# Designing a minibinder for a VOC domain-containing protein

The target is a VOC domain-containing protein, or possibly one domain of it.

Target sequence: MKAEDLFHLGIVTETFEQTRDELSSLFGYEWGPEVGGPINVTLPSGDATVDLRCAYSVTAPRVEIVRAVPQSTLWDASRGQGIHHVGYWSDDVAADSAELARHGYVTEATRLGSDGIPFFSFQRSPWGFRIELVSRTAKTGLEQCWATPVARQAEVGAKS

The starting binder is a helical, 63-residue miniprotein: GIPELVDELYHIIANVAYFGAQNDPEQVEFFVNKFVEVGKELLAAGGKEELKELIEYLKEVLQ

Predicted structure:
């Protein structure tokens, strides 16, 4: 992992629309579409399906706003947190997770791709730093998804 | 009505792109099937031109 692979700050909130509107008002963020749905994750407590929904700011440096997940210990906003995690692109989520484990980080969640290879991993240091590793294989496609507001996505068809 | 169905279809296409980028074929299939279902509603509501544009966008996303 490298410092330059940092690509987003993540916020988990009970008040998604209010948080989004506030960040737009204060900083001028524009937002891509809200995306997500039920995904399978491996948690310390075992496998679970979580309905994980988020939106990213259209431009870098990106902010991610995640809807708090009921009953979740990881995607929980009850602690009054500002920044929930920092996201890094990873060329090998499994290998980077193993390296972090050698430094005392613990895995809080892993999502596998359809090929059984870890796609994302949430890792927490002994001193409370939480990071998300995300497979770089998805970078181009995700950035295209996040960078196009709903209205701009409607106008993409102008090429057709 | 038509504006609400168009908004729903753009949301569905965004999810096709999102899960497609993550190589999640099951979620992609789920949202493509939802696109067909809601697209039929849009057509029945008289939104044929809107649906044509949405189909072209979905095709680009599936590339």
């Amino acid at each position: 992992m490298k410092a330059e692979d940092l690509f987003h700050l993540g916020i988990v909130t009970e008040t998604f629309e209010q948080t989004r509107d506030e960040l737009s008002s204060l900083f001028g963020y524009e937002w891509g579409p809200e995306v997500g749905g039920p995904i399978n994750v491996t948690l310390p407590s075992g496998d679970a399906t979580v309905d994980l929904r988020c939106a990213y700011s259209v431009t870098a440096p990106r902010v991610e706003i995640v809807r708090a997940v009921p009953q979740s210990t990881l995607w929980d906003a009850s602690r009054g947190q500002g920044i929930h995690h920092v996201g890094y692109w990873s060329d090998d989520v499994a290998a980077d997770s193993a390296e972090l484990a050698r430094h005392g980080y613990v895995t809080e969640a892993t999502r596998l791709g359809s090929d059984g290879i870890p796609f994302f991993s949430f890792q927490r240091s002994p001193w409370g730093f939480r990071i998300e590793l995300v497979s770089r294989t998805a970078k181009t496609g995700l950035e295209q998804c996040w960078a196009t507001p709903v209205a701009r996505q409607a106008e993409v068809g102008a090429k057709s | 009505g038509i504006p609400e169905l168009v908004d729903e279809l753009y949301h569905i296409i965004a999810n096709v792109a999102y899960f497609g980028a993550q190589n999640d074929p099951e979620q992609v299939e789920f949202f493509v099937n939802k696109f067909v279902e809601v697209g039929k509603e849009l057509l029945a509501a008289g939104g044929k031109e809107e649906l044509k544009e949405l189909i072209e966008y979905l095709k680009e996303v599936l590339q």

The site includes the target's loop and strand from Pro33 to Ile39, the region around Arg111 and Phe119, and a helix and loop from Ala138 onward. All structures and binding effects here are computed, not measured. Each round makes substitutions in the incumbent, the best binder so far.

## Round 1

What is the impact of Tyr10 to Phe, Phe19 to Trp and Ala21 to Pro?

Result: Predicted binding strength decreases, so the incumbent stays. Phe10 adds contact with target Arg152, and Trp19 with target Gly37 and Arg111. Pro21 trades target Leu142 for Ala138 and, lacking a backbone NH, may strain the first helix.

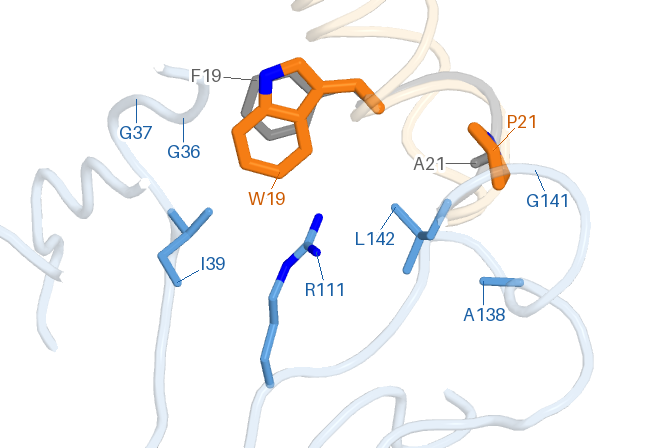
Phe19 to Trp and Ala21 to Pro near target Ile39, Arg111 and Gly141, with old side chains gray, new ones orange and target residues blue. The close-ups each come from a single predicted structure, whose polar contacts are dashed; only those that persist from model to model count as bonds in the text.

## Round 2

Might His11 to Lys, Ala14 to Thr and Ala21 to Arg make a weaker binder?

Result: Yes, a weaker one is predicted. Lys11 loses histidine's contact with target Glu34, while Thr14 keeps target Pro33. Arg21 exchanges target Leu142 for Cys145, perhaps too long for alanine's niche.

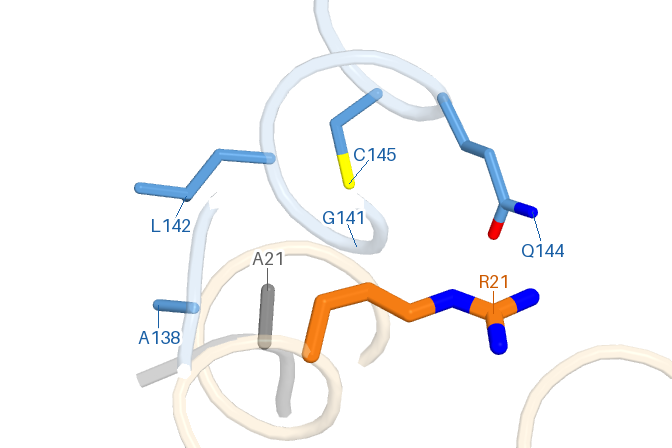
Ala21 to Arg near target Gly141, Leu142 and Cys145.

## Round 3

Do Phe19 to Leu, Ala21 to Lys and Gln22 to Ser reduce binding?

Result: Yes, they reduce predicted binding. The binder shifts, with Leu19 leaving target Gly36 and Ile39, and Lys21 leaving target Gly141 and Leu142. The short Ser22 loses glutamine's hydrogen bond to target Arg111, though its backbone bonds to target Ser114.

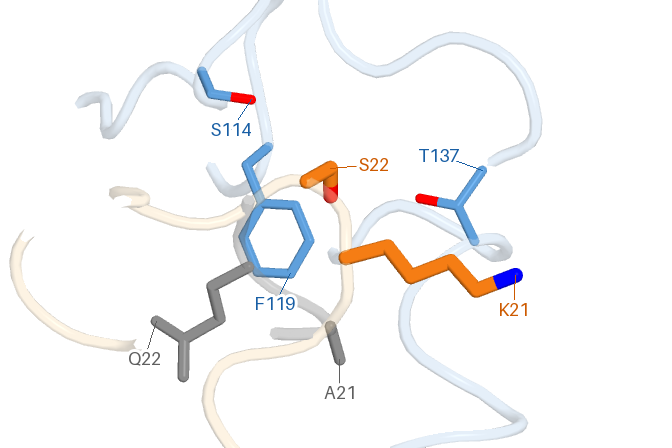
Gln22 to Ser and Ala21 to Lys near target Ser114 and Phe119, with the old binder overlaid on the new pose.

## Round 4

What effect do Asn15 to Asp, Tyr18 to Leu and Ala21 to Phe have?

Result: Predicted binding strength falls sharply. No reliable placement emerges, so new contacts cannot be read. All three original residues touch the target, including Asn15, whose amide can donate a hydrogen bond to target Gly36 as aspartate cannot.

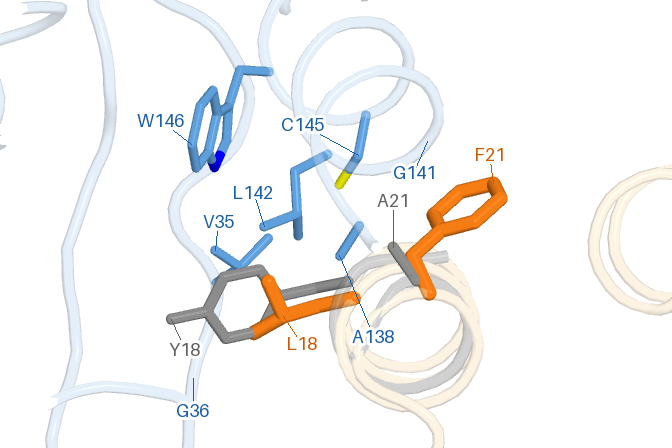
Tyr18 to Leu and Ala21 to Phe near target Val35, Leu142 and Cys145.

## Round 5

Would Asp7 to Asn and Asn15 to Gln weaken the binder?

Result: No, predicted binding is far stronger, and this becomes the incumbent. Asn7 grazes target Gln153, while Gln15 keeps target Val35 and the hydrogen bond to the Gly36 backbone. The binder shifts, bringing its Tyr10 against target Thr148 and Pro149, and its Ala14 against Thr148. The longer amide may permit this seating, but neither substitution is tested alone.

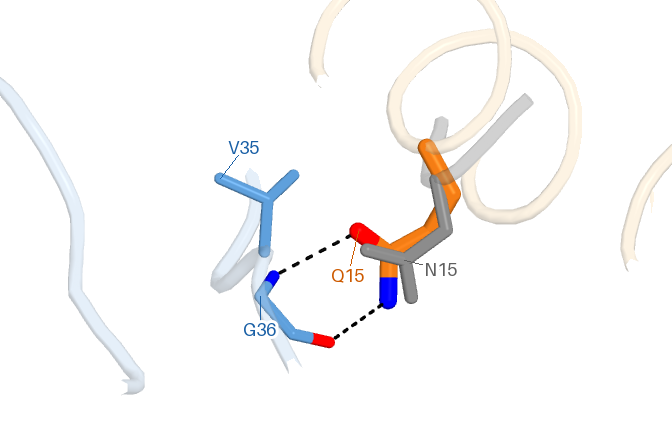
Asn15 to Gln beside target Val35 and Gly36.

## Round 6

Does Glu60 to Lys reduce binding?

Result: No, it increases predicted binding and is carried forward. This third-helix position goes from no steady contact to brushing target Gln144, too little to explain the gain.

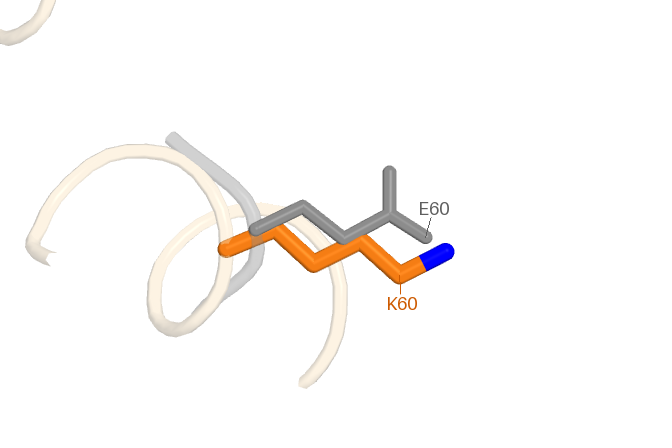
Glu60 to Lys, with no target residue near enough to draw.

## Round 7

How does Phe30 to Tyr affect binding strength?

Result: Predicted strength is essentially unaffected, and Phe30 stays. Neither second-helix ring makes steady target contact, although binder Tyr57 gains contact with target Thr148.

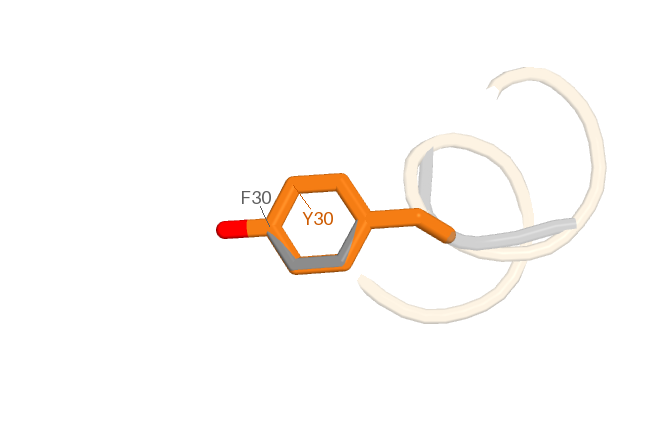
Phe30 to Tyr, with no target residue within drawing range.

## Round 8

Might Tyr10 to His and Asp24 to Glu make a weaker binder?

Result: Yes, far weaker by prediction. His10 keeps target Thr148 and Pro149, adding a hydrogen bond to the latter's backbone, and the loop residue Glu24 retains the salt bridge to target Arg111. Binder Tyr57 loses Pro149, but the contacts hardly explain so large a drop.

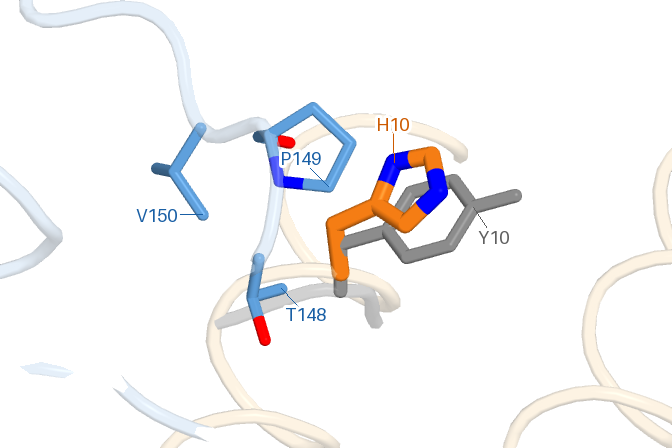
Tyr10 to His beside target Thr148, Pro149 and Val150.

## Round 9

Do Ala21 to Pro and Asp24 to Glu reduce binding?

Result: Yes, predicted binding drops steeply. Pro21 again loses target Leu142, and binder Pro25 leaves target Ser114. Glu24 still pairs with target Arg111, yet appears in both this large loss and the previous one, suggesting that its extra length may suit the loop poorly.

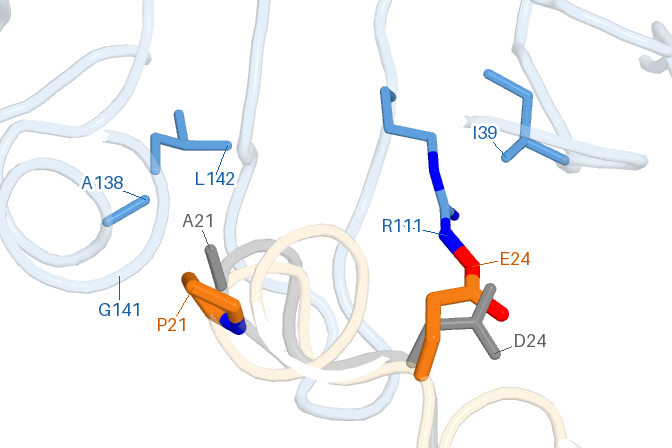
Ala21 to Pro and Asp24 to Glu near target Arg111, Ala138 and Leu142.

## Round 10

What is the impact of Phe31 to Tyr?

Result: Predicted binding strength is about the same, so Phe31 stays. The added hydroxyl takes this second-helix residue from no steady contact to merely skimming target Gly36.

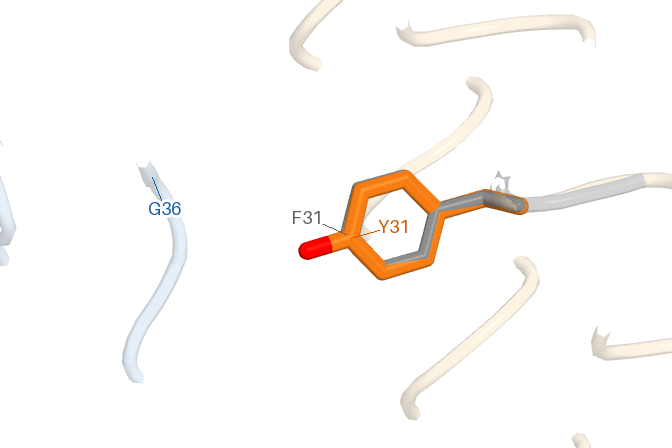
Phe31 to Tyr near target Gly36.

## Round 11

Would Ala14 to Glu, Phe31 to Ala and Tyr57 to Trp weaken the binder?

Result: Yes, it is predicted to be much weaker. Glu14 keeps target Pro33 but loses Thr148, and Trp57 leaves target Pro149. The pose shifts, breaking binder Asn7's hydrogen bond to target Ala151. Glutamate may crowd the interface, while Ala31, clear of the target, may loosen the binder's own packing.

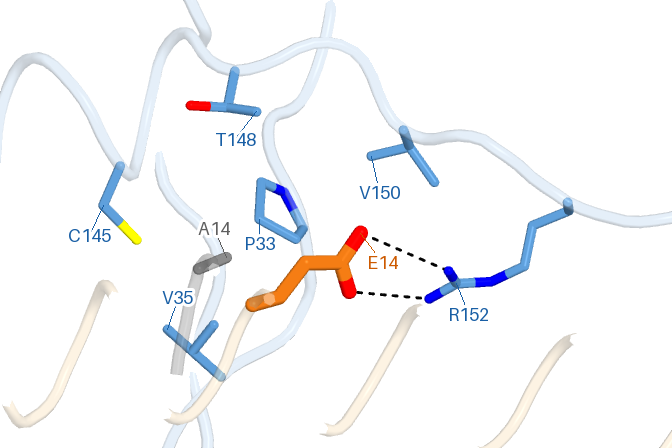
Ala14 to Glu near target Pro33 and Thr148.

## Round 12

Does Tyr57 to Trp alone reduce binding?

Result: Yes, it reduces predicted binding, though less than the preceding trio. The larger ring covers target Thr148 as well as Pro149, but binder Ala17 loses target Gln144. The bulk may disturb neighboring packing.

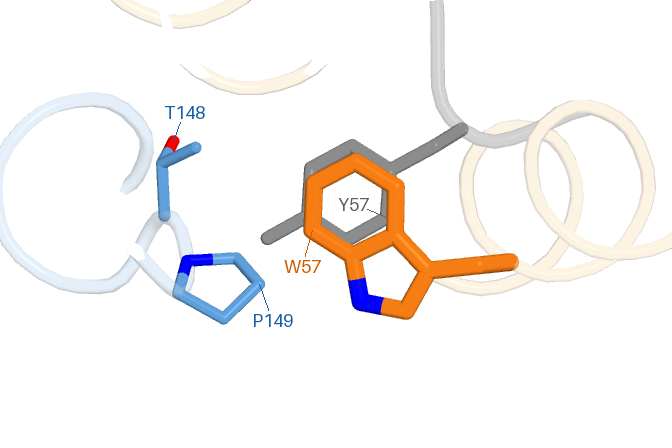
Tyr57 to Trp beside target Thr148 and Pro149, with the old binder overlaid on the new pose.

## Round 13

What effect do Ala17 to Ser and Phe19 to Arg have?

Result: Predicted binding strength decreases. Ser17 keeps target Gln144 and Cys145. Arg19 leaves target Gly36 and bonds to the Pro38 backbone, while binder Gln27 loses its bond there. Arg19 also brings positive charge near target Arg111, a plausible source of repulsion.

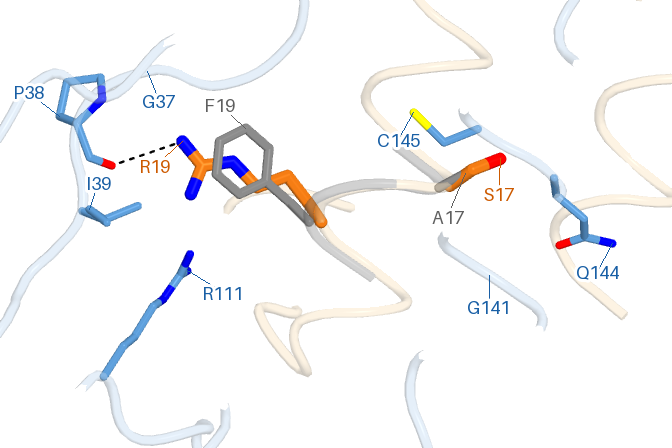
Phe19 to Arg and Ala17 to Ser near target Pro38, Arg111 and Cys145.

## Round 14

Might His11 to Gln, Ala21 to Lys and Asp24 to Leu make a weaker binder?

Result: Yes, a far weaker one is expected. Gln11 loses the hydrogen bond to the backbone of target Glu34, and Lys21 loses target Ala138 and Leu142. Leu24 touches target Arg111 but, being uncharged, cannot form the salt bridge.

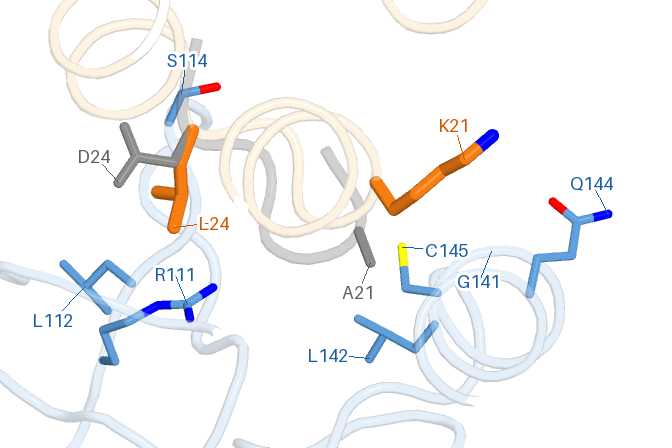
Ala21 to Lys and Asp24 to Leu near target Arg111, Gly141 and Leu142.

## Round 15

Does Tyr18 to Phe reduce binding?

Result: No, predicted binding holds, and Tyr18 stays. Both rings lie against target Val35, Gly36, Cys54, Leu142 and Cys145, so the hydroxyl seems dispensable.

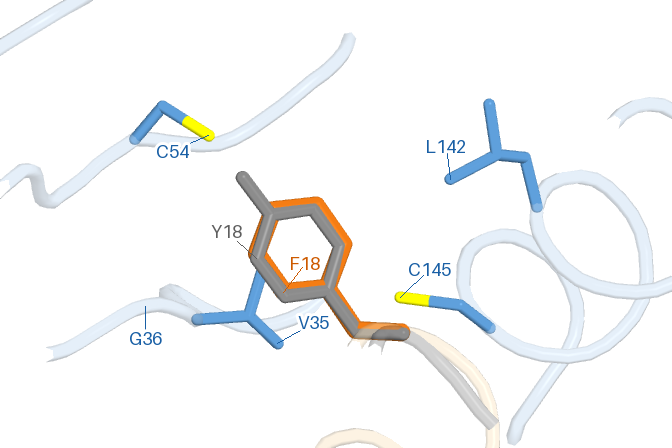
Tyr18 to Phe among target Val35, Cys54, Leu142 and Cys145.

## Round 16

How do Tyr10 to Phe, Tyr18 to Gln and Phe31 to Tyr affect binding strength?

Result: Predicted strength increases, and all three enter the incumbent. Phe10 keeps target Thr148 and Pro149, Gln18 retains only target Val35 and Cys145, and Tyr31 grazes target Gly36. Tyr31 alone makes little difference, which points toward the other two or the combination, but the reduced contacts do not explain the gain.

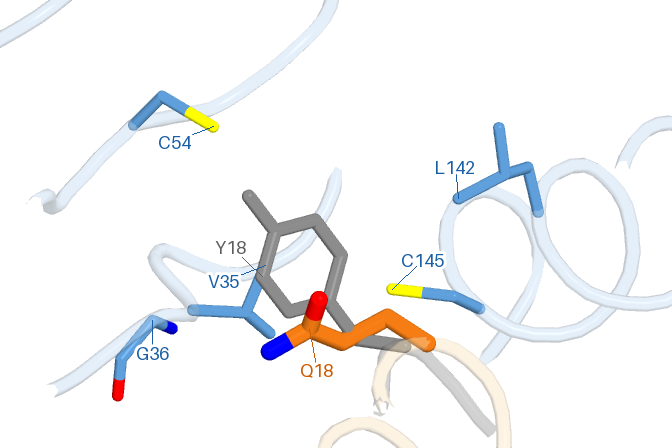
Tyr18 to Gln near target Val35, Leu142 and Cys145.

## Round 17

Would Gln22 to Tyr weaken the binder?

Result: Yes, predicted binding is weaker. The ring adds contact with target Phe120 and Leu142 but gives up the hydrogen bond to target Arg111, and binder Asn23 loses its bond to target Asp115. These polar links appear to matter more than added packing.

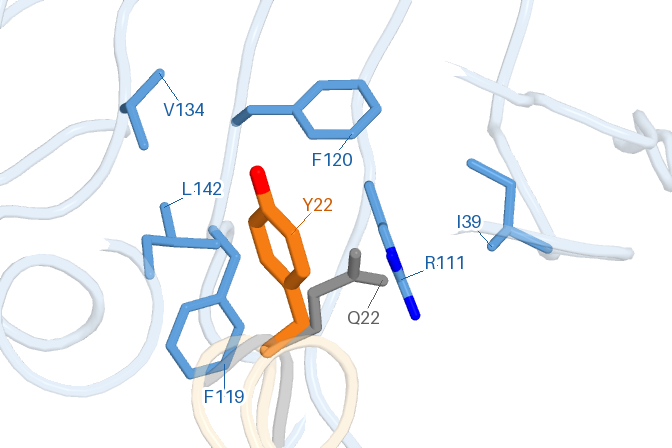
Gln22 to Tyr near target Arg111, Phe119, Phe120 and Leu142.

## Round 18

Does Tyr57 to Arg reduce binding?

Result: No, predicted binding holds, and Tyr57 stays. Arginine only brushes target Pro149, suggesting that tyrosine's packing there is not essential.

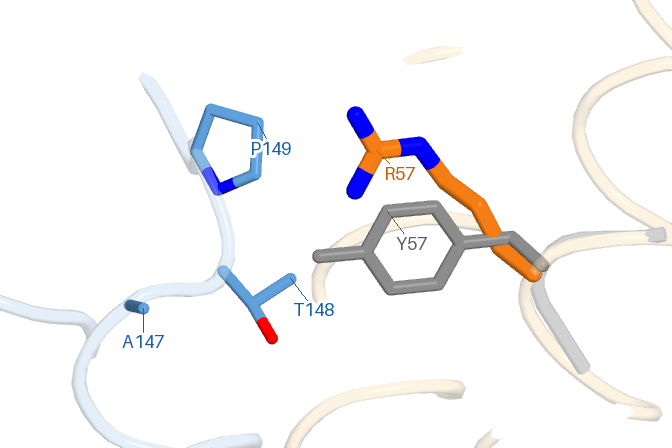
Tyr57 to Arg near target Thr148 and Pro149.

## The final design

The best design comes from round 16 and carries Asn7, Phe10, Gln15, Gln18, Tyr31 and Lys60. It is predicted to bind far more strongly than the starting binder, with a confidently modelled interface.

Final sequence: GIPELVNELFHIIAQVAQFGAQNDPEQVEFYVNKFVEVGKELLAAGGKEELKELIEYLKKVLQ

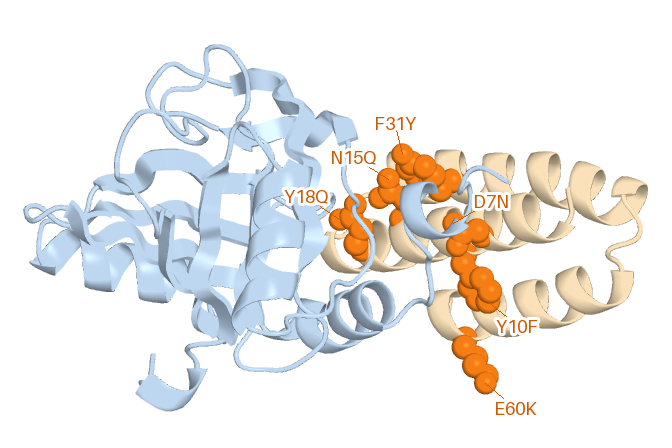
The final complex, with the target pale blue, the binder pale orange and side chains that differ from the start as orange spheres.

## What this target wants

The predictions favor a first helix that offers hydrogen bonds to the target's backbone: binder Asn7 to Ala151, His11 to Glu34 and Gln15 to Gly36. Binder position 10 suits Phe or Tyr against target Thr148 and Pro149, and Phe19 rests on target Gly36. Position 18 accepts a ring or, in the final combination, glutamine. Small alanines fit at binder positions 14, 17 and 21, although their replacements are only tested alongside other substitutions.

Around target Arg111, the predictions favor binder Gln22 for a hydrogen bond and Asp24 for a salt bridge, with Asn23 bonding to target Ser114 and Asp115. Lys60 is favored for reasons the contacts leave unclear.

Tyr22 and Trp57 each lower predicted binding on their own. Combined substitutions also argue for avoiding proline or bulk at binder position 21, arginine at 19, and glutamate or leucine at 24. More contact alone does not earn a better prediction.